Student: The target is a DUF3240 domain-containing protein from Bacteroidota.

Target sequence: MKLLIITCLKEYQPDVADMLGKAKIKVFSVSETTGFKDDHTTDLMDSWFAARKESYDSLFIFSFTNEENAQQAMQLIKAYNETNATAYPVRAFVVAVEQSSY

Starting nanobody, numbered sequentially along the chain: DVQLVESGGGSVQAGGSLRLSCAASGKLDDFAIMGWFRQAPGKEREGVAAGSSLVSARYYADSVKGRFTVSLDNAENTVYLQMNSLKPEDTALYYCAARNLNGGNANRVSAYEYWGQGTQVTVSS

Co-folded model of the target and the binder:
Amino acid sequence: MKLLIITCLKEYQPDVADMLGKAKIKVFSVSETTGFKDDHTTDLMDSWFAARKESYDSLFIFSFTNEENAQQAMQLIKAYNETNATAYPVRAFVVAVEQSSY
Amino acid sequence: DVQLVESGGGSVQAGGSLRLSCAASGKLDDFAIMGWFRQAPGKEREGVAAGSSLVSARYYADSVKGRFTVSLDNAENTVYLQMNSLKPEDTALYYCAARNLNGGNANRVSAYEYWGQGTQVTVSS
């Protein structure tokens, strides 16, 4: 069993849902989140003007799935990012599940 | 081994339309990216449009957004470029290109493995 975690801008939700469907991942959870990006510099004067934190509407998406479906989703997300060329790529992580109650 | 064959180039007056086709033979990865590049005389080859049949995302150069549309037909292993509202500055040799996933960007020449021979598009004023 694998835990698939995806983070993305909220506006990418329809595309991510489509990719999960193509990977045969029928059940997943979505949580709305606020993302933060620290654009900090080390220059003293620039740090006062450039020390801004940008916040943005993002999603935390997860699913417990098999390895085959998780790898399919990973490849679809890679194709999406390599085509879309965005500053805020869809990020995906696959984590091994050590123990489950079921 | 992959071979790419372009067609649909030609001459047209400004404001006109053309549709380019690129048929792929041989085996591409299911996740392959196909795209269109162009090279005007005296200029470097530049990315025009690209996509994959597996995802809805598409790349377009800023100079062609809203005028050009890339589409892919999995059953025919073919990528199309619909070019509307053509301008003289669109005059170039247009290349079809294909690649597997390699972490590169769809607009980068160096990311593409397979290339067609090109089809000429000429837009007169």
């Amino acid at each position: 069993m694998k835990l698939l975690i995806i983070t993305c801008l909220k506006e990418y939700q329809p595309d991510v849902a489509d990719m999960l469907g193509k990977a045969k991942i029928k059940v997943f959870s979505v949580s709305e989140t606020t993302g933060f990006k620290d654009d900090h510099t080390t220059d003293l004067m620039d740090s006062w003007f450039a020390a801004r934190k940008e916040s943005y509407d993002s999603l935390f998406i997860f699913s417990f799935t098999n390895e085959e479906n998780a790898q399919q989703a990973m490849q679809l997300i890679k194709a999406y990012n390599e085509t879309n060329a965005t500053a805020y790529p869809v990020r995906a992580f696959v984590v091994a599940v050590e123990q489950s109650s079921y | 081994d992959v071979q790419l064959v372009e067609s649909g180039g030609g001459s047209v007056q400004a404001g006109g339309s053309l549709r380019l086709s690129c048929a792929a033979s041989g085996k591409l990865d299911d996740f392959a990216i196909m795209g269109w590049f162009r090279q005007a005389p005296g200029k470097e080859r530049e990315g025009v449009a690209a996509g994959s049949s597996l995802v809805s995302a598409r790349y377009y150069a800023d100079s062609v957004k809203g005028r050009f549309t890339v589409s892919l037909d999995n059953a025919e292993n073919t990528v199309y470029l619909q070019m509307n509202s053509l301008k003289p500055e669109d005059t170039a040799l247009y290349y079809c290109a294909a690649r597997n996933l390699n972490g590169g960007n769809a607009n980068r020449v160096s990311a593409y493995e397979y290339w067609g021979q090109g089809t000429q598009v000429t837009v007169s004023s």

Tutor: Every structure and binding outcome here is predicted, and none is measured.

Student: True or false: the binder mutant with p.Tyr59Phe, p.Asn105Ser and p.Ala106Phe is predicted to bind less tightly than the starting design.

Tutor: True, by far, and it has no reliable pose. Binder Tyr59 and Asn105 only graze the target, but Ala106 in CDR3 rests on target Thr83 and hydrogen-bonds to Glu82, backbone to backbone. A phenyl ring may not fit there, though the three mutations cannot be separated.

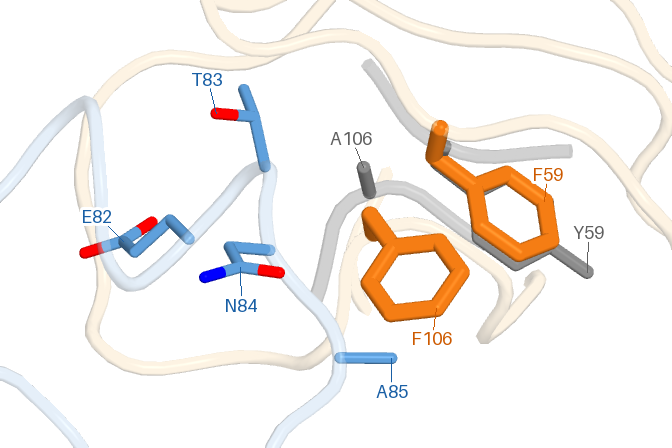
Mutations p.Ala106Phe and p.Tyr59Phe near target Glu82 to Ala85, with old side chains gray, new ones orange and target residues blue. Throughout, dashed lines are the polar contacts of just the one model drawn; the text follows the consensus of the predictions, so the two can differ.

Student: Claim: p.Ala50Glu, p.Ser56Asp and p.Gly103His leave predicted binding about equal. True or false?

Tutor: False; it is far worse, with no dependable pose. Binder Ser56 in CDR2 hydrogen-bonds to target Asp15, which could repel an aspartate. Gly103 bonds through its backbone to target Glu82 and may lack room for histidine.

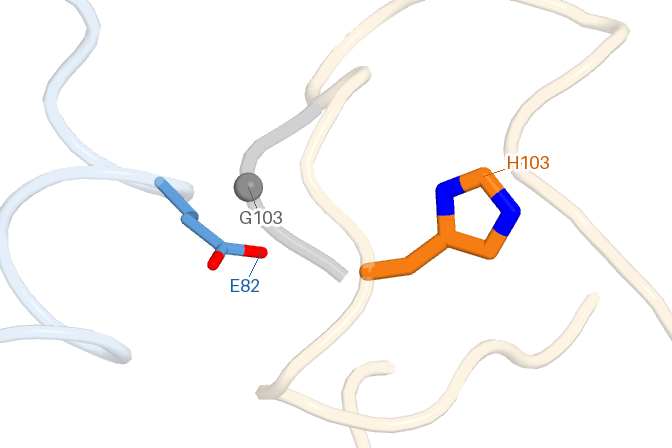
Mutation p.Gly103His with target Glu82.

Student: Say we engineer in p.Phe31Tyr, p.Ser56Arg and p.Asn107Trp. Predicted gain, loss, or no real change in binding?

Tutor: Gain, and this becomes the running best. Tyr31 in CDR1 lies against target Gln75 and Leu76, as phenylalanine does. Arg56 trades serine's hydrogen bond to target Asp15 for a salt bridge with Asp18. Trp107 reaches target Ala85, whereas asparagine has no lasting contact. Charge pairing and extra buried surface could both help.

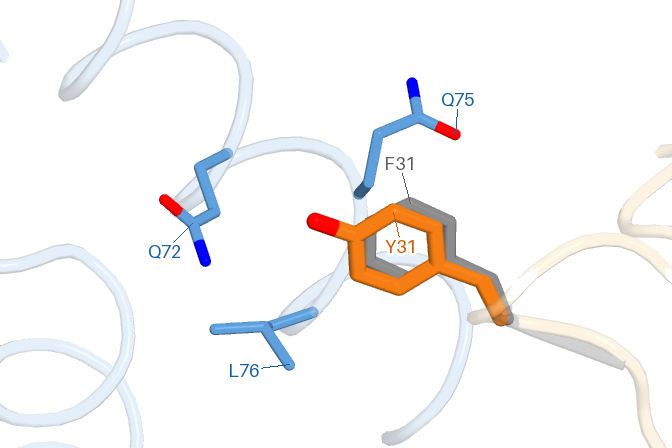
Mutation p.Phe31Tyr with target Gln72, Gln75 and Leu76.

Student: True or false: p.Tyr31Phe, p.Ile33Trp, p.Leu101Arg and p.Gly104Leu weaken predicted binding relative to the running best.

Tutor: True, greatly, and the pose is uncertain. Binder Leu101 in CDR3 sits against a target helix at Gln75, Lys78, Ala79 and Glu82. Arginine would put positive charge near Lys78, while larger residues at 33 and 104 might crowd the approach to Glu82.

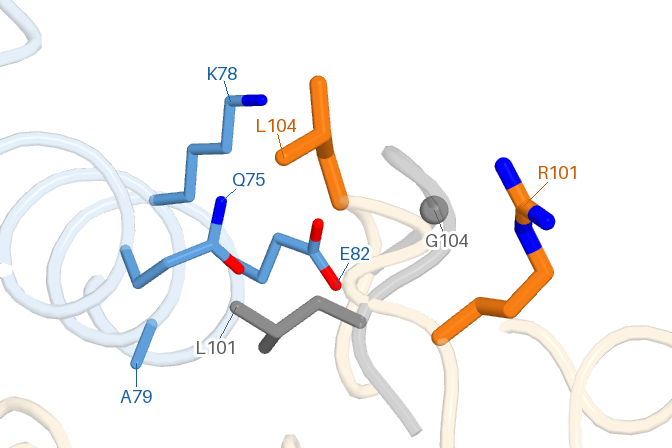
Mutations p.Leu101Arg and p.Gly104Leu with target Gln75, Lys78, Ala79 and Glu82.

Student: Claim: the mutant with p.Tyr31Phe, p.Arg56Lys and p.Leu101Gly is predicted to match the running best. True or false?

Tutor: False; it falls far behind, without a credible pose. Phe31 already fits in the starting design, and lysine keeps the charge at 56. Glycine removes the whole side chain that meets the target helix, making it my main suspect.

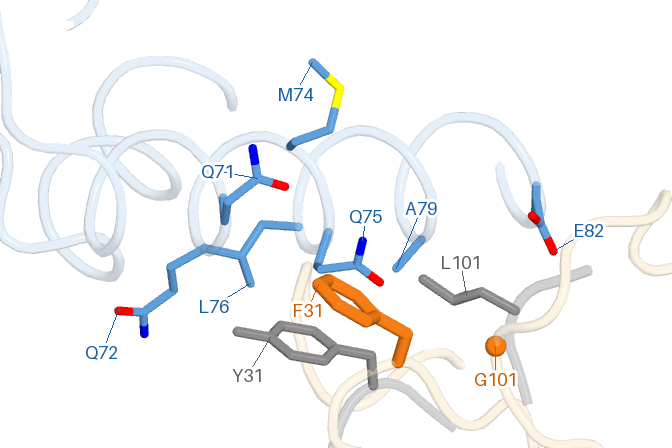
Mutations p.Tyr31Phe and p.Leu101Gly with target residues including Gln75, Leu76, Ala79 and Glu82.

Student: Suppose we introduce p.Tyr31Val, p.Asn102Ser and p.Trp107Asp. Predicted gain, loss, or no real change?

Tutor: Loss. Val31 lets go of target Gln75 and Leu76, Asp107 loses Ala85, and Ser102 merely brushes Glu82, where asparagine makes a backbone hydrogen bond. Binder Leu54 shifts from target Leu76 to Ala79, and Arg56 comes near target Lys22, a like charge. Binder Asn105 picks up Ala85, but that apparently cannot make up for the losses, which include two aromatic contacts.

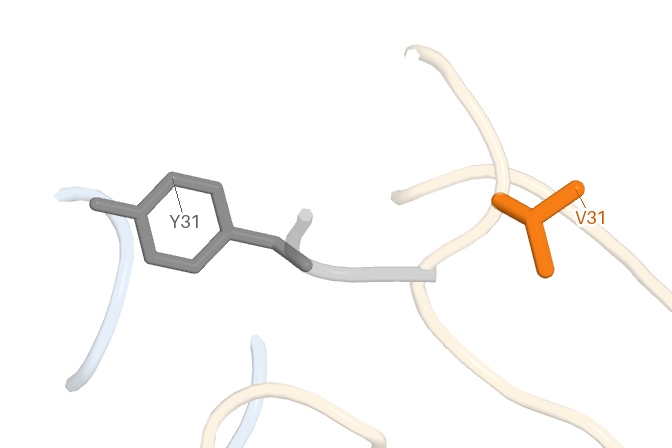
Mutation p.Tyr31Val, with no target residue near enough to be drawn.

Student: True or false: p.Arg58Gln, p.Gly103Arg, p.Asn105Glu and p.Trp107Leu lower predicted affinity.

Tutor: True, sharply, and no clear pose emerges. Arginine might seem to suit target Glu82, but binder Gly103 bonds to it through the backbone, which a side chain could disturb. Glu105 also brings negative charge near Glu82, and Leu107 offers Ala85 less surface than tryptophan.

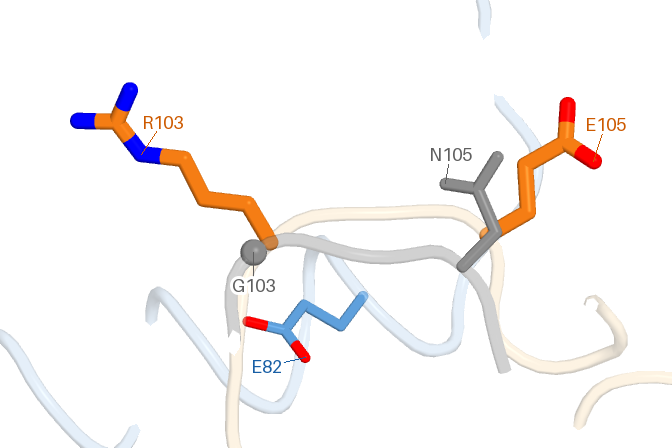
Mutations p.Gly103Arg and p.Asn105Glu with target Glu82.

Student: Claim: p.Gly51Ser, p.Arg99Asn and p.Leu101Val make little difference to predicted binding. True or false?

Tutor: False; it is much worse, with the pose unresolved. Binder Arg99 forms a salt bridge with target Glu82, and the shorter asparagine may not reach that far. Valine may likewise fall short of the helix surface that Leu101 covers.

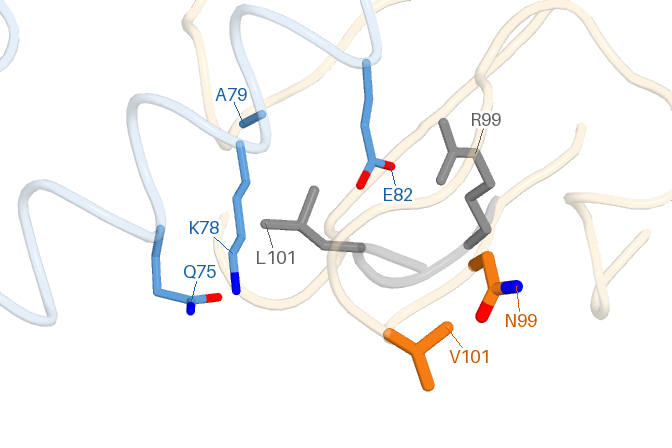
Mutations p.Leu101Val and p.Arg99Asn with target Gln75, Lys78, Ala79 and Glu82.

Student: Say we rewrite CDR2 with p.Arg56Thr, p.Ala57Gln, p.Arg58Lys and p.Tyr59Pro. Predicted gain, loss, or no real change?

Tutor: A large loss, with no trustworthy pose. Threonine cannot form the salt bridge to target Asp18. Binder Ala57 nestles against target Tyr80, Thr83 and Asn84, where glutamine may be too long, and proline could distort the neighboring backbone.

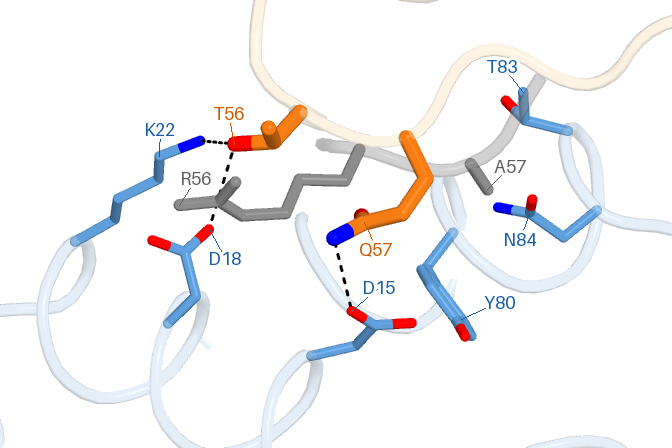
Mutations p.Ala57Gln and p.Arg56Thr with target Asp15, Asp18, Lys22, Tyr80, Thr83 and Asn84.

Student: True or false: the mutant with p.Val55Leu, p.Tyr59Lys and p.Leu101Asn is expected to bind less tightly than the running best.

Tutor: True, much less, and its placement is uncertain. Binder Val55 occupies a hydrophobic patch formed by target Met19, Leu76, Ala79 and Tyr80. Leucine is similarly greasy but branches farther out, so its shape may not suit. Asn101 also replaces nonpolar packing with a polar amide.

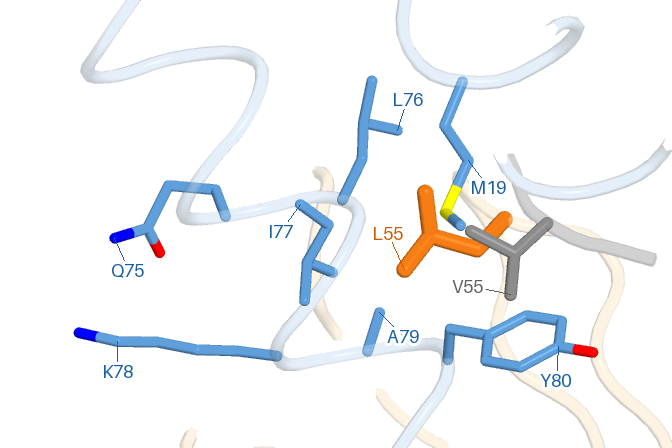
Mutation p.Val55Leu with target residues including Met19, Leu76, Ala79 and Tyr80.

Student: Claim: p.Gly51Leu, p.Leu101His and p.Gly104Val keep predicted binding about level. True or false?

Tutor: False; it drops steeply, with no convincing pose. Histidine's polar ring may copy leucine's fit poorly. The two binder glycines only skim target Thr83 and Glu82, but they may allow backbone shapes or close approaches that bulkier residues prevent.

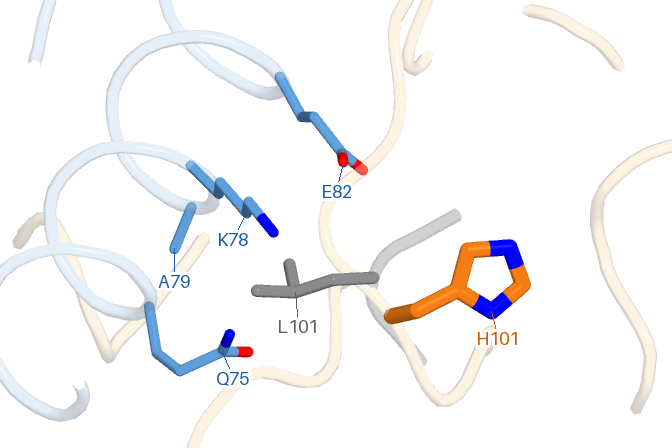
Mutation p.Leu101His with target Gln75, Lys78, Ala79 and Glu82.

Student: Suppose we make p.Ser52Asn, p.Val55Ile and p.Ala57Val. Predicted gain, loss, or no real change?

Tutor: Gain, so all three enter the running best. Ile55 keeps target Met19, Ala79 and Tyr80 and exchanges Leu76 for Thr83. Val57 meets Tyr80, Thr83 and Asn84, as alanine does, and binder Ile33 now leans on Ala79. Position 52 has no persistent target contact either way. Slightly larger, beta-branched side chains plausibly fill this surface better.

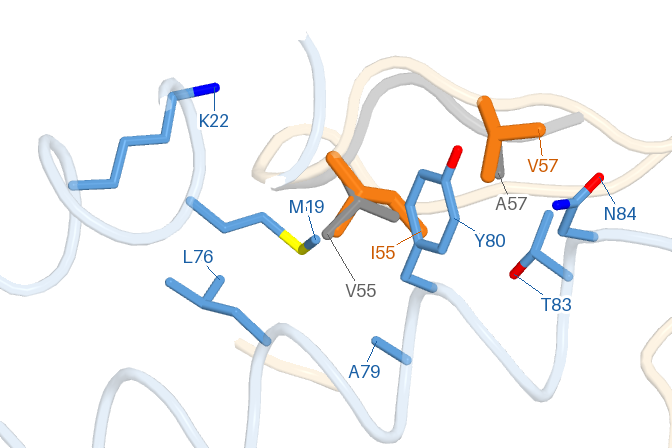
Mutations p.Val55Ile and p.Ala57Val with target residues including Met19, Ala79, Tyr80, Thr83 and Asn84.

Student: True or false: p.Asp30Asn, p.Arg99Tyr, p.Asn105Arg and p.Arg108Glu weaken predicted binding.

Tutor: False; they strengthen it, giving a new running best. Tyr99 replaces the salt bridge to target Glu82 with a hydrogen bond, and binder Gly104 gains a backbone bond to Glu82. Arg105 still only grazes that residue, while 30 and 108 make no steady contact. The loop may settle better around Glu82, but the contacts do not single out a cause.

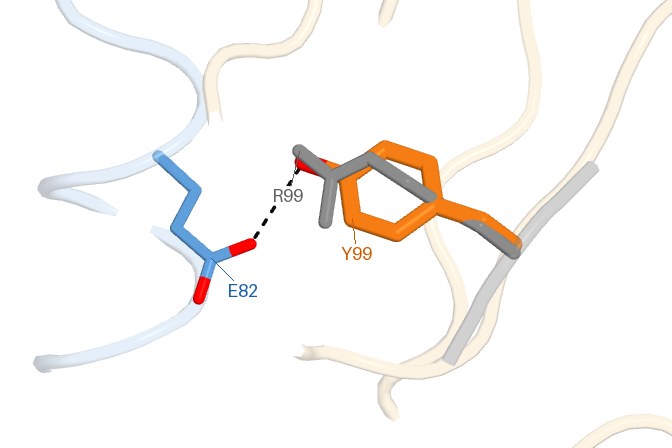
Mutation p.Arg99Tyr with target Glu82.

Student: Claim: with p.Leu54Ala, p.Arg56Ser, p.Arg105Ser and p.Trp107Asp, predicted binding equals the running best's. True or false?

Tutor: False; it is far weaker, with no reliable pose. Binder Leu54 touches target Leu76, Arg56 lies against Asp15 and pairs with Asp18, and Trp107 covers Asn84 and Ala85. Shrinking all three probably removes too much. Alanine could in principle keep position 54's backbone bond to target Lys22, but offers little packing.

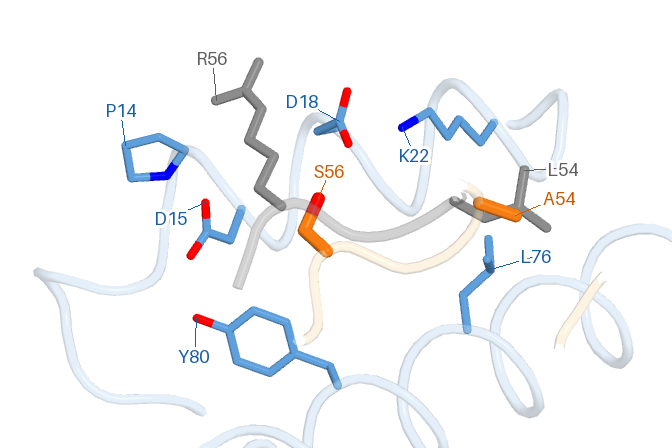
Mutations p.Arg56Ser and p.Leu54Ala with target residues including Asp15, Asp18, Lys22 and Leu76.

Student: Say we put in p.Tyr99Glu, p.Gly104Glu and p.Arg105Tyr. Predicted gain, loss, or no real change?

Tutor: A heavy loss, with the pose in doubt. Binder Tyr99 and Gly104 both hydrogen-bond to target Glu82. Placing glutamates there and removing a nearby positive charge probably creates repulsion.

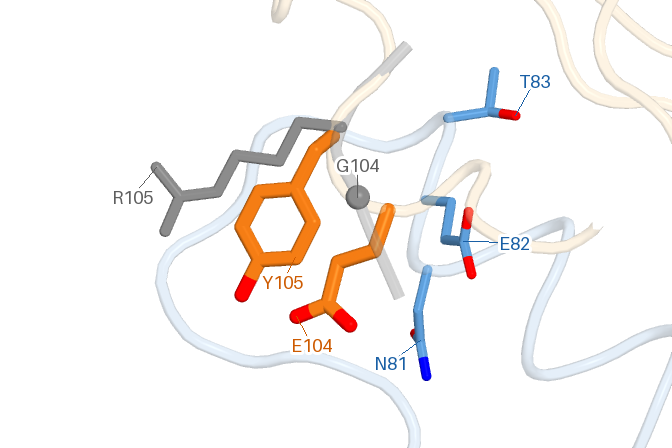
Mutations p.Gly104Glu and p.Arg105Tyr with target Asn81, Glu82 and Thr83.

Student: True or false: p.Ala50Pro, p.Val57Leu and p.Tyr99Phe reduce predicted affinity.

Tutor: True, greatly, and no firm pose remains. Phenylalanine lacks the hydroxyl that tyrosine can offer target Glu82. Leu57 may overfill the space by target Tyr80 and Thr83, and Pro50 could strain the binder's strand.

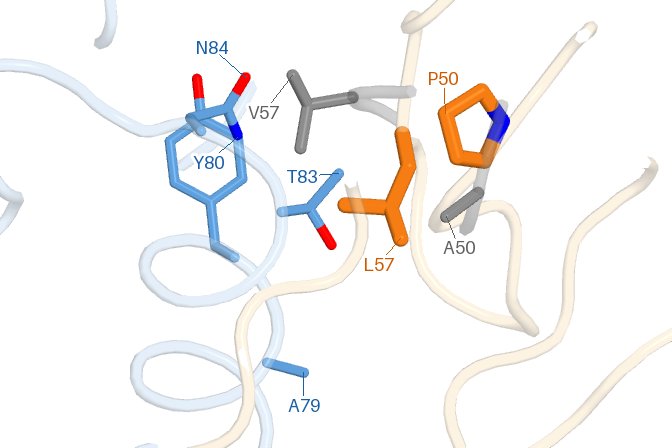
Mutations p.Val57Leu and p.Ala50Pro with target Ala79, Tyr80, Thr83 and Asn84.

Student: Claim: p.Arg56Tyr, p.Arg58Trp and p.Leu101Ile leave predicted binding much the same. True or false?

Tutor: False; it is far worse, without a dependable pose. Tyr56 gives up the charge pairing with target Asp18, and Trp58 adds bulk near Thr83. Isoleucine may sit differently against target Lys78, Ala79 and Glu82, though this mutant cannot show that it fails alone.

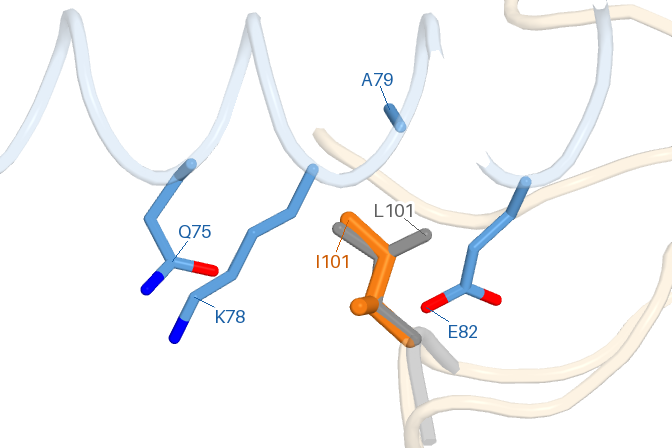
Mutation p.Leu101Ile with target Gln75, Lys78, Ala79 and Glu82.

Student: Which design comes out best overall?

Tutor: The one that accumulates p.Phe31Tyr, p.Ser56Arg and p.Asn107Trp; then p.Ser52Asn, p.Val55Ile and p.Ala57Val; then p.Asp30Asn, p.Arg99Tyr, p.Asn105Arg and p.Arg108Glu. It is predicted to bind far better than the start, with a confidently modelled interface.

Its sequence: DVQLVESGGGSVQAGGSLRLSCAASGKLDNYAIMGWFRQAPGKEREGVAAGNSLIRVRYYADSVKGRFTVSLDNAENTVYLQMNSLKPEDTALYYCAAYNLNGGRAWEVSAYEYWGQGTQVTVSS

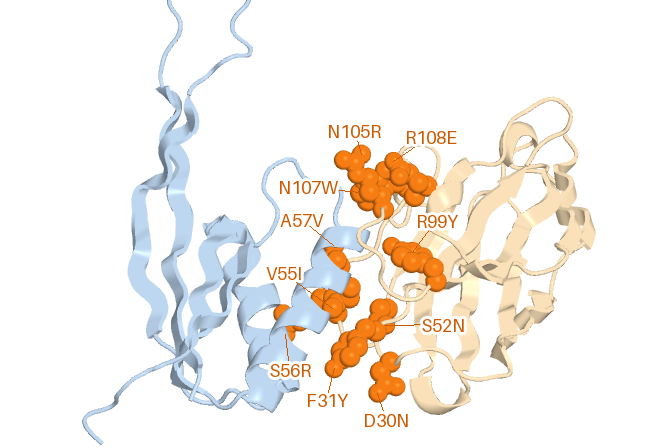
The whole final complex, with the target pale blue, the binder pale orange and side chains that differ from the start as orange spheres.

Student: What does this target want from a binder?

Tutor: The predictions favor close packing along the target helix from Gln75 to Thr83. Binder Ile55 and Val57 supply compact, beta-branched side chains around target Tyr80, with Ile55 also reaching Met19. Binder Leu54 meets target Leu76 and bonds through its backbone to Lys22, while Ile33 and Leu101 meet Ala79. Aromatic rings seem to suit the edges: binder Tyr31 on target Gln75 and Leu76, and Trp107 on Asn84 and Ala85.

They also favor partners for the target's acidic residues. Binder Arg56 pairs with Asp18, while Glu82 takes hydrogen bonds from Tyr99 and the backbones of Gly103, Gly104 and Ala106.

They disfavor acidic residues facing Asp15, Asp18 or Glu82, added bulk at binder positions 103, 104 and 106, and trimming the large contact side chains. Every mutant that replaces Leu101 fares far worse, too. Since mutations always come in groups, these preferences are inferences from combinations.